# Mutating a Minibinder Against a Putative Sterol Carrier Protein

The target was a putative sterol carrier protein from Desulfitobacterium, or possibly one domain of it.

Target sequence: MNSPKALMDDFIKKTEEKAELTSSINGVYQYDFSASDHGVWSVTFENGKAVYKEGEVQDPVVTIKAKFDTFVDFYQGKLNAMSAVMTGKIKIKGNMSAAMKMQQFL

Starting binder, a helical design of 88 residues: MSPAEREEAREYMERLIREVEAVKPELPPEVRGRFERGKERFVRKARRAYRESAGKTLEEVKEEIFDALGELVDVIFEAWDELDAANQ

Computed backbone of the complex, before any changes:
Amino acid sequence: MNSPKALMDDFIKKTEEKAELTSSINGVYQYDFSASDHGVWSVTFENGKAVYKEGEVQDPVVTIKAKFDTFVDFYQGKLNAMSAVMTGKIKIKGNMSAAMKMQQFL
Amino acid sequence: MSPAEREEAREYMERLIREVEAVKPELPPEVRGRFERGKERFVRKARRAYRESAGKTLEEVKEEIFDALGELVDVIFEAWDELDAANQ
Repeated sequence: MNSPKALMDDFIKKTEEKAELTSSINGVYQYDFSASDHGVWSVTFENGKAVYKEGEVQDPVVTIKAKFDTFVDFYQGKLNAMSAVMTGKIKIKGNMSAAMKMQQFL
Repeated sequence: MSPAEREEAREYMERLIREVEAVKPELPPEVRGRFERGKERFVRKARRAYRESAGKTLEEVKEEIFDALGELVDVIFEAWDELDAANQ
């Protein structure tokens, strides 16, 4: 995956494959890749579906901050979530439980 | 809880403990102490939630263990934020 858009397209597919999990989630999840110049992105979960956009959002339930390549490693299973969080490679601000629930898609 | 549900709660607790204990980073001294104390506190809370699970649902026990994990993560982020501020 060479871009946040490609990552987000793949993630939306995963949310469609796991409809029950997707239906249990509501809110806006912000993904801040700005430290590596990959922009700020968000995924909105509502009414059993997920859509993404580029751009900062007001009042997300949680913001996940990471360099894009680091997040791709995590997304692909090359970086353990607990290790990433505990070593500061992925930073989470806001609802921690909501952020950790996202791991269930992977 | 049924015996099967109690076994599921045990497996959940042990999986999360394993994941936390497997984290072996090189941490700055300022973060390391909080990480080790926070890890010990999490393990203690998770084991207590399982041990004292009589009269609770499986979901209640899993939620208690997960909440304890969230407390650990909060402590670690506070430690990193304080270190970053001190280095300004």

The site on the target was rich in methionine. Helices supplied M82, S83, V85, M86, T87, M96, S97, M100 and K101, a strand supplied K91 and I92, and loops added G88, I90 and N95.

All structures and binding changes described here were computed by a model rather than measured. Each step mutated the running best, initially the starting binder.

## Step 1: W80D

Binder W80, in helix 3, hydrogen-bonded to the backbone of target M86 and lay against T87 and G88. In the model, W80D appeared to weaken binding, and it was dropped. The variant could not be placed reliably, but a negative charge may have been unwelcome near that backbone.

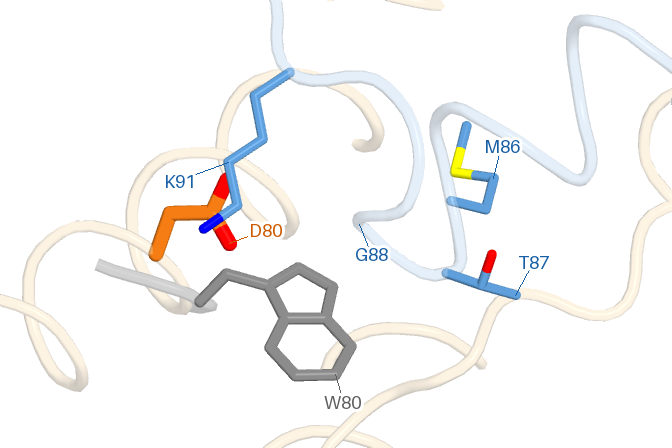
W80D, overlaid on the earlier pose, with the old side chain gray, the new one orange, and target M86, T87, G88 and K91 blue. Dashes in these pictures mark polar contacts in a single prediction; the text goes by what most predictions agree on, which may be fewer bonds.

## Step 2: L27N

Binder loop residue L27 grazed target M86. Against the running best, L27N was judged equivalent in predicted binding and was not kept. Its placement was uncertain, leaving no contacts to interpret.

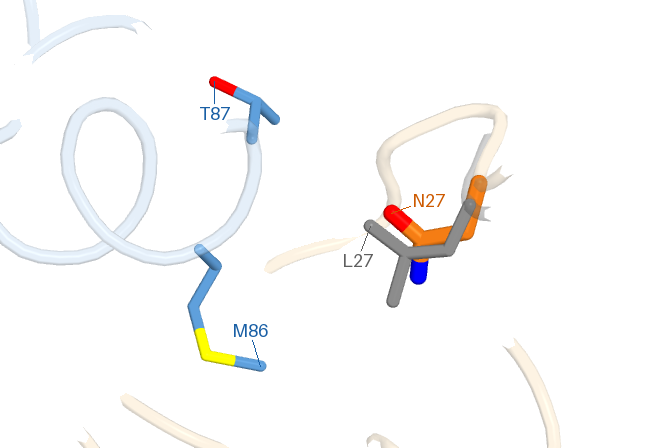
L27N near target M86 and T87.

## Step 3: L69G

Binder L69, in helix 3, rested on target M82 and M100. According to the model, L69G likely diminished binding, so leucine stayed. No dependable pose emerged, but glycine presumably removed hydrophobic contact and may have loosened the helix.

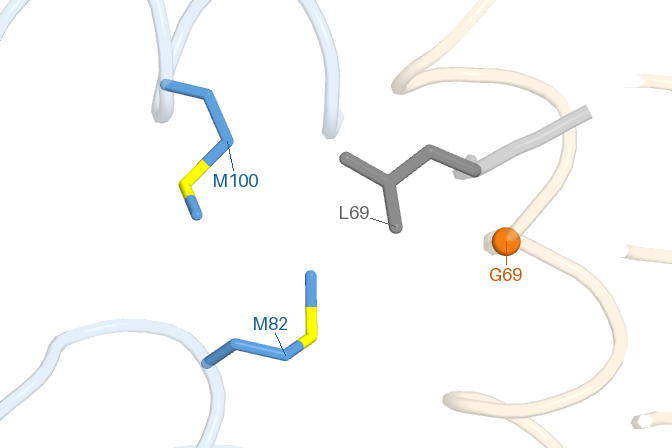
L69G beside target M82 and M100.

## Step 4: V31I

Binder V31, in helix 2, made no lasting target contact. The prediction for V31I was essentially unaffected binding, and valine remained. Isoleucine also failed to engage the target, which probably explained the indifference.

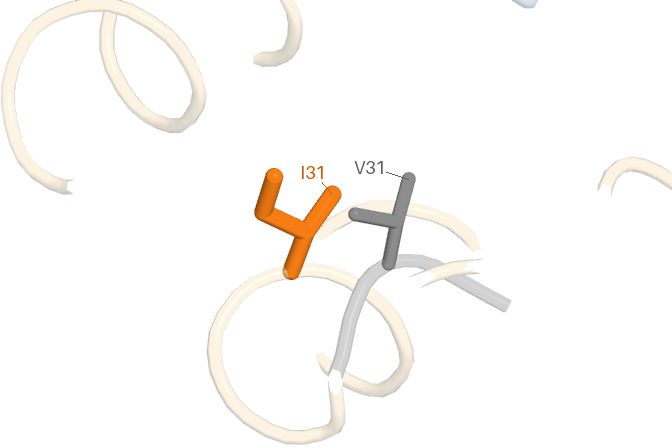
V31I, with no target residue close enough to show.

## Step 5: F66A

Binder F66, in helix 3, pressed against target S97 and M100. In the model, F66A appeared to leave the design far better at binding, and it became the running best.

Alanine kept the S97 contact, while binder Y12 and L16 reached target M100 and binder L69 reached target M96. The bulky ring had probably held neighboring side chains away from the methionines.

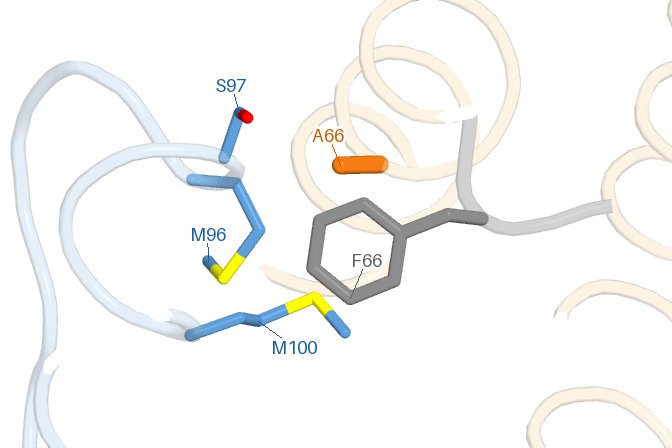
F66A beside target M96, S97 and M100.

## Step 6: L69R and V73M

In binder helix 3, L69 touched target M82 and M96, and V73 touched target V85 and M96. The variant carrying L69R and V73M was judged far worse in predicted binding and discarded. Its pose was unresolved. Charge among the methionines or crowding at position 73 could have been responsible.

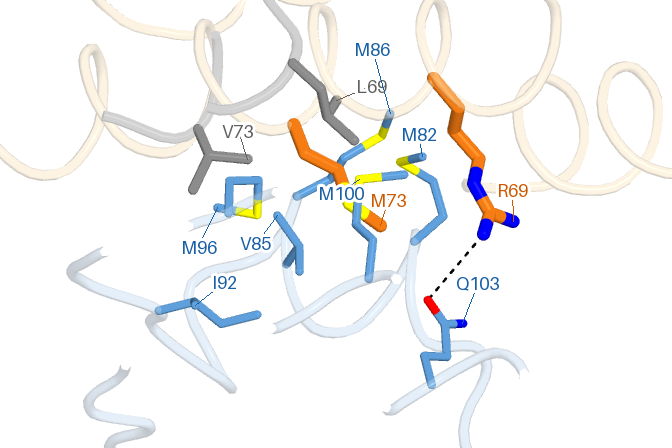
L69R and V73M among target M82, V85, M86, I92, M96 and M100.

## Step 7: Y12F

Binder Y12, in helix 1, lay against target M100. The model suggested that Y12F likely had little effect on binding, and tyrosine stayed. Phenylalanine made the same contact, implying that the hydroxyl added little.

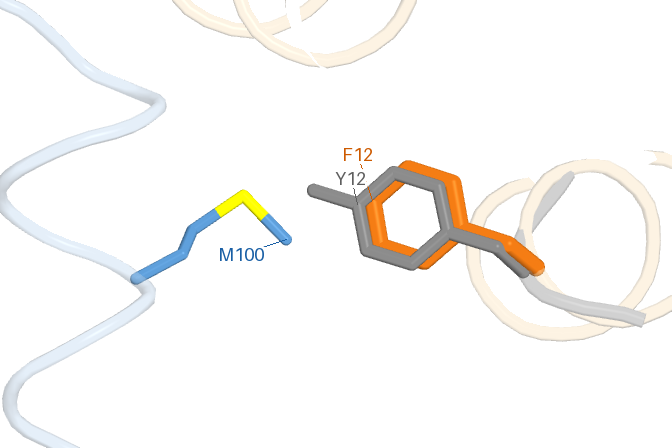
Y12F beside target M100.

## Step 8: V20R and F35V

Binder V20, in helix 1, met target M82, while binder F35, in helix 2, met target M86. The computed verdict on V20R with F35V was much poorer binding, and neither was kept.

Neither new residue held a target contact, and target M86 lost binder L72 while gaining binder P25. Poorer hydrophobic cover of the methionines was a plausible cause, though neither mutation was tested alone.

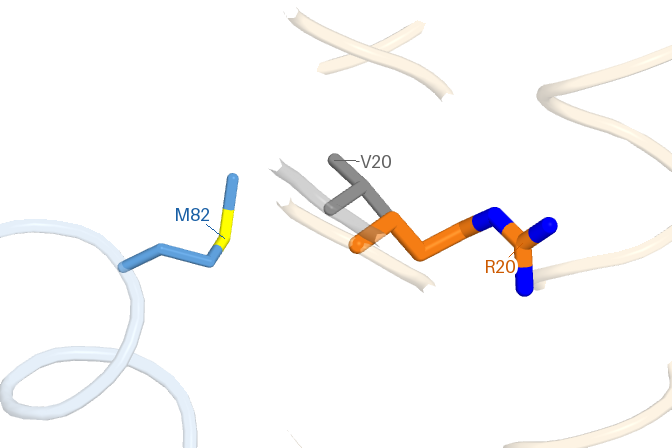
V20R near target M82.

## Step 9: F77Y

Binder F77, in helix 3, nestled against target V85, I90, K91 and I92. As modelled, F77Y appeared to worsen binding, and it was set aside.

Tyrosine still touched V85, K91 and I92, and hydrogen-bonded to the backbones of I90 and I92. These contacts did not readily explain the decline. In this setting, the bonds may not have repaid the cost of stripping water from the hydroxyl.

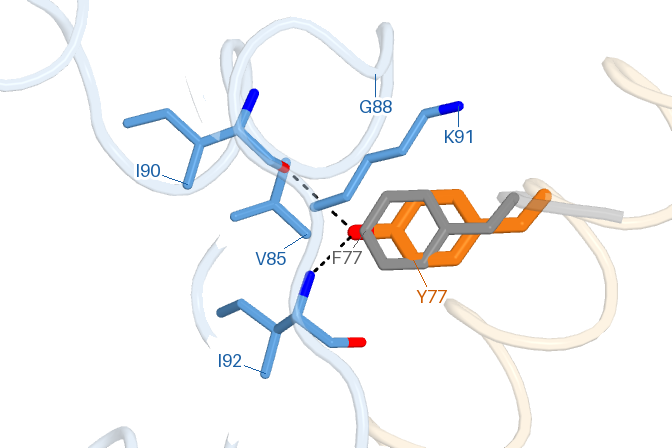
F77Y among target V85, G88, I90, K91 and I92.

## Step 10: L69I

Binder L69 bridged target M82 and M96. Compared with the running best, L69I was predicted to bind less well and was rejected. Isoleucine touched M96 and M100 instead, and binder Y12 lost target M100. Branching nearer the backbone seemed to spoil the fit despite similar hydrophobicity.

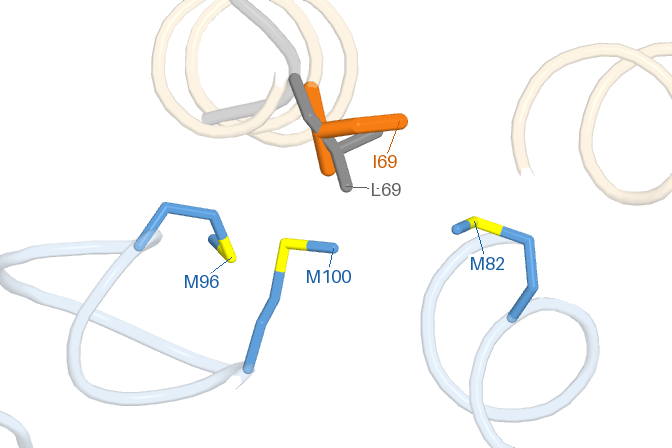
L69I among target M82, M96 and M100.

## Step 11: L83Y

Binder L83, late in helix 3, had no consistent target contact. By the model's account, L83Y likely left binding about the same, and it was not adopted. Tyrosine found no partner either, suggesting a position outside the interface.

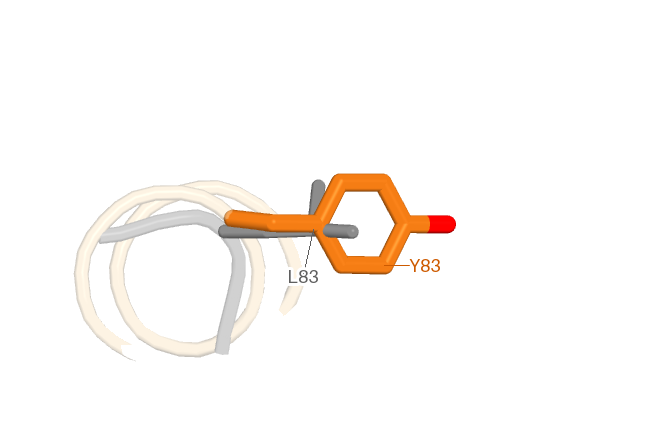
L83Y, with no target residue near enough to draw.

## Step 12: A54G and W80N

Binder A54 sat in a loop without stable target contact, while W80 bonded to the target M86 backbone and touched T87 and G88. The net prediction for A54G with W80N was improved binding, and both entered the running best.

N80 kept only the hydrogen bond, and G54 remained unengaged. Binder E19 gained target M82, binder L27 gained target M86, and binder E26 hydrogen-bonded to target S83. Binder F35, L69 and F77 lost target M86, M96 and I90, respectively. A small, neutral hydrogen-bond donor at position 80 may have let the binder resettle, but the more flexible loop could also have contributed.

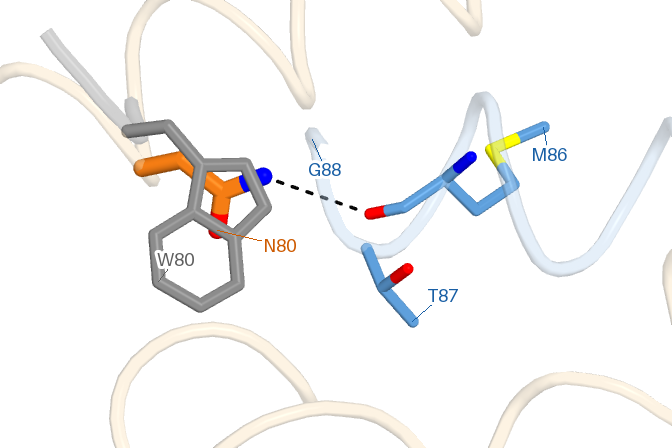
W80N beside target M86, T87 and G88.

## Step 13: V73Q

Binder V73 sat among target V85, M86 and M96. In the model, V73Q appeared to make binding far worse, so valine stayed.

Glutamine touched V85 and I92 and bonded to the I92 backbone, but left both methionines. Among other shifts, binder E26 and L27 lost their target contacts. A longer, polar side chain probably fitted this hydrophobic patch badly.

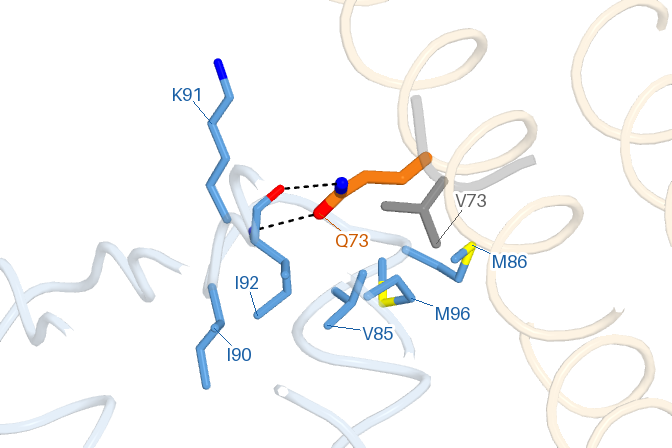
V73Q among target V85, M86, I92 and M96.

## Step 14: Y12F

Binder Y12 still rested on target M100. Assessed against the updated running best, Y12F was judged equivalent in predicted binding and passed over. Phenylalanine retained M100, although binder L69 lost it. The ring alone again seemed sufficient.

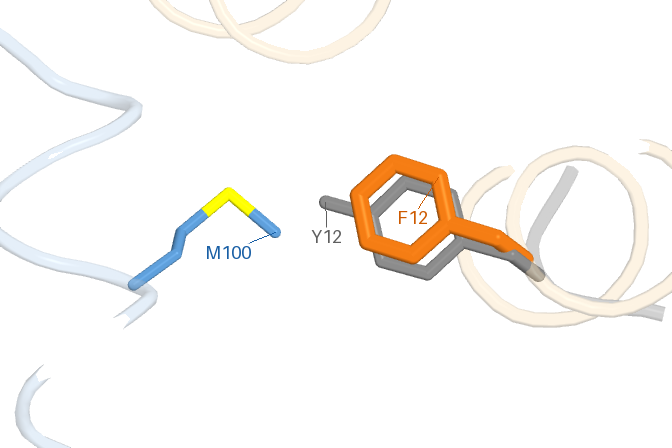
Y12F next to target M100.

## Step 15: F77Y

Binder F77 now touched target V85, K91 and I92. The model indicated that F77Y likely enhanced binding, and the variant became the running best.

Tyrosine lay against V85 and K91 and hydrogen-bonded to the backbones of V85, I90 and I92. Binder N80 lost its bond to target M86, and binder D81 its salt bridge to target K91. The V85 bond had been absent in step 9, so the background containing A54G and W80N may have positioned the hydroxyl better.

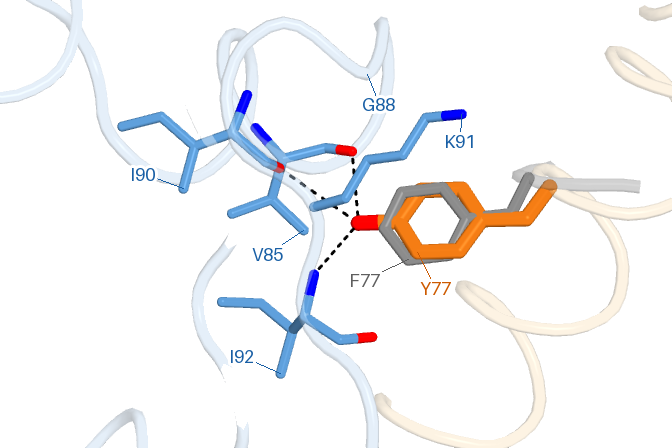
F77Y beside target V85, G88, I90, K91 and I92.

## Step 16: V20L and V73L

Binder V20 touched target M82, and binder V73 touched target V85, M86 and M96. The computed result of V20L with V73L was poorer binding, and both valines remained.

L20 added M86, L73 kept valine's partners, and some contacts formed elsewhere. However, binder Y77 lost its packing against target V85 and its bonds to V85 and I90. Extra bulk from either leucine may have displaced it.

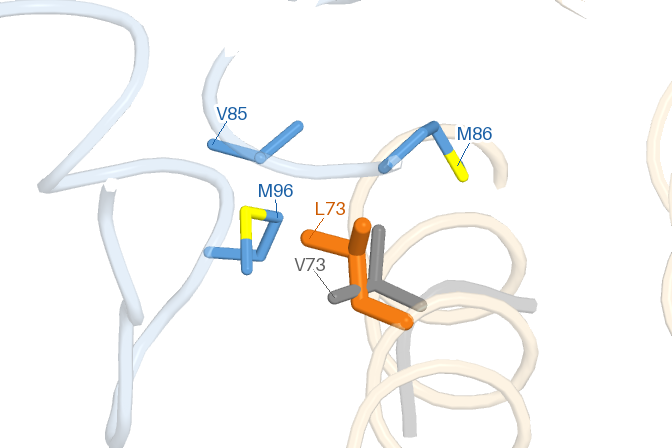
V73L among target V85, M86 and M96.

## Step 17: E26D

Binder E26, in helix 1, hydrogen-bonded to target S83. In the model, E26D appeared to weaken binding greatly, and glutamate stayed. Aspartate held no target contact, binder Y77 stopped packing against target V85, and binder F35 regained target M86. With the charge unchanged, shorter reach was the likely cause.

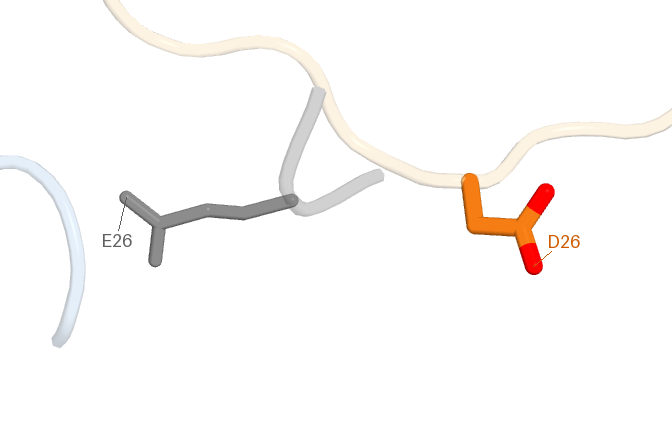
E26D, with the earlier binder overlaid on the new pose and no target residue close enough to show.

## What the Predictions Favored

The overall best design carried A54G, F66A, F77Y and W80N. It was predicted to bind far better than the starting binder, with a confidently modelled interface.

Final sequence: MSPAEREEAREYMERLIREVEAVKPELPPEVRGRFERGKERFVRKARRAYRESGGKTLEEVKEEIADALGELVDVIYEANDELDAANQ

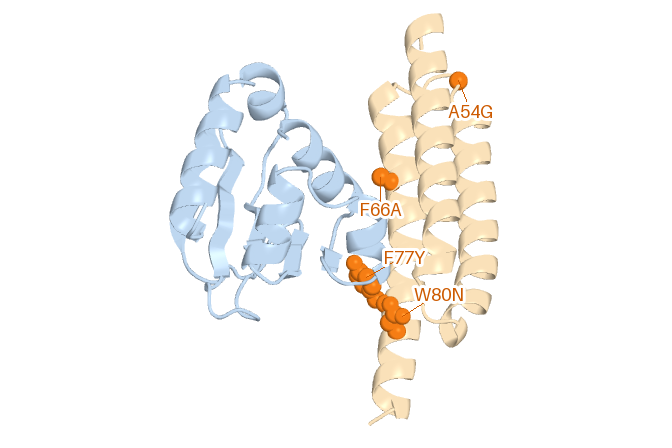
The final complex, with the target pale blue, the binder pale orange and the mutated side chains as orange spheres.

The predictions favored close hydrophobic cover of target M82, M86, M96 and M100, supplied chiefly by binder Y12, L16, V20, V23, L27, L69, L72, V73 and I76. Leucine suited position 69, valine suited 20 and 73, and either tyrosine or phenylalanine served at 12. Position 66 strongly preferred a small alanine to phenylalanine.

Around that patch, they favored well-placed polar groups: a glutamate at 26 long enough to reach target S83, and a tyrosine at 77 bonded to the target backbone, which helped only once G54 and N80 were present. Binder E59 also formed a salt bridge with target K101, though its value went untested.

The model argued against aspartate at 26 or 80, glycine or isoleucine at 69, and glutamine at 73. It also disfavored the paired mutations that brought arginine or extra bulk into the hydrophobic center.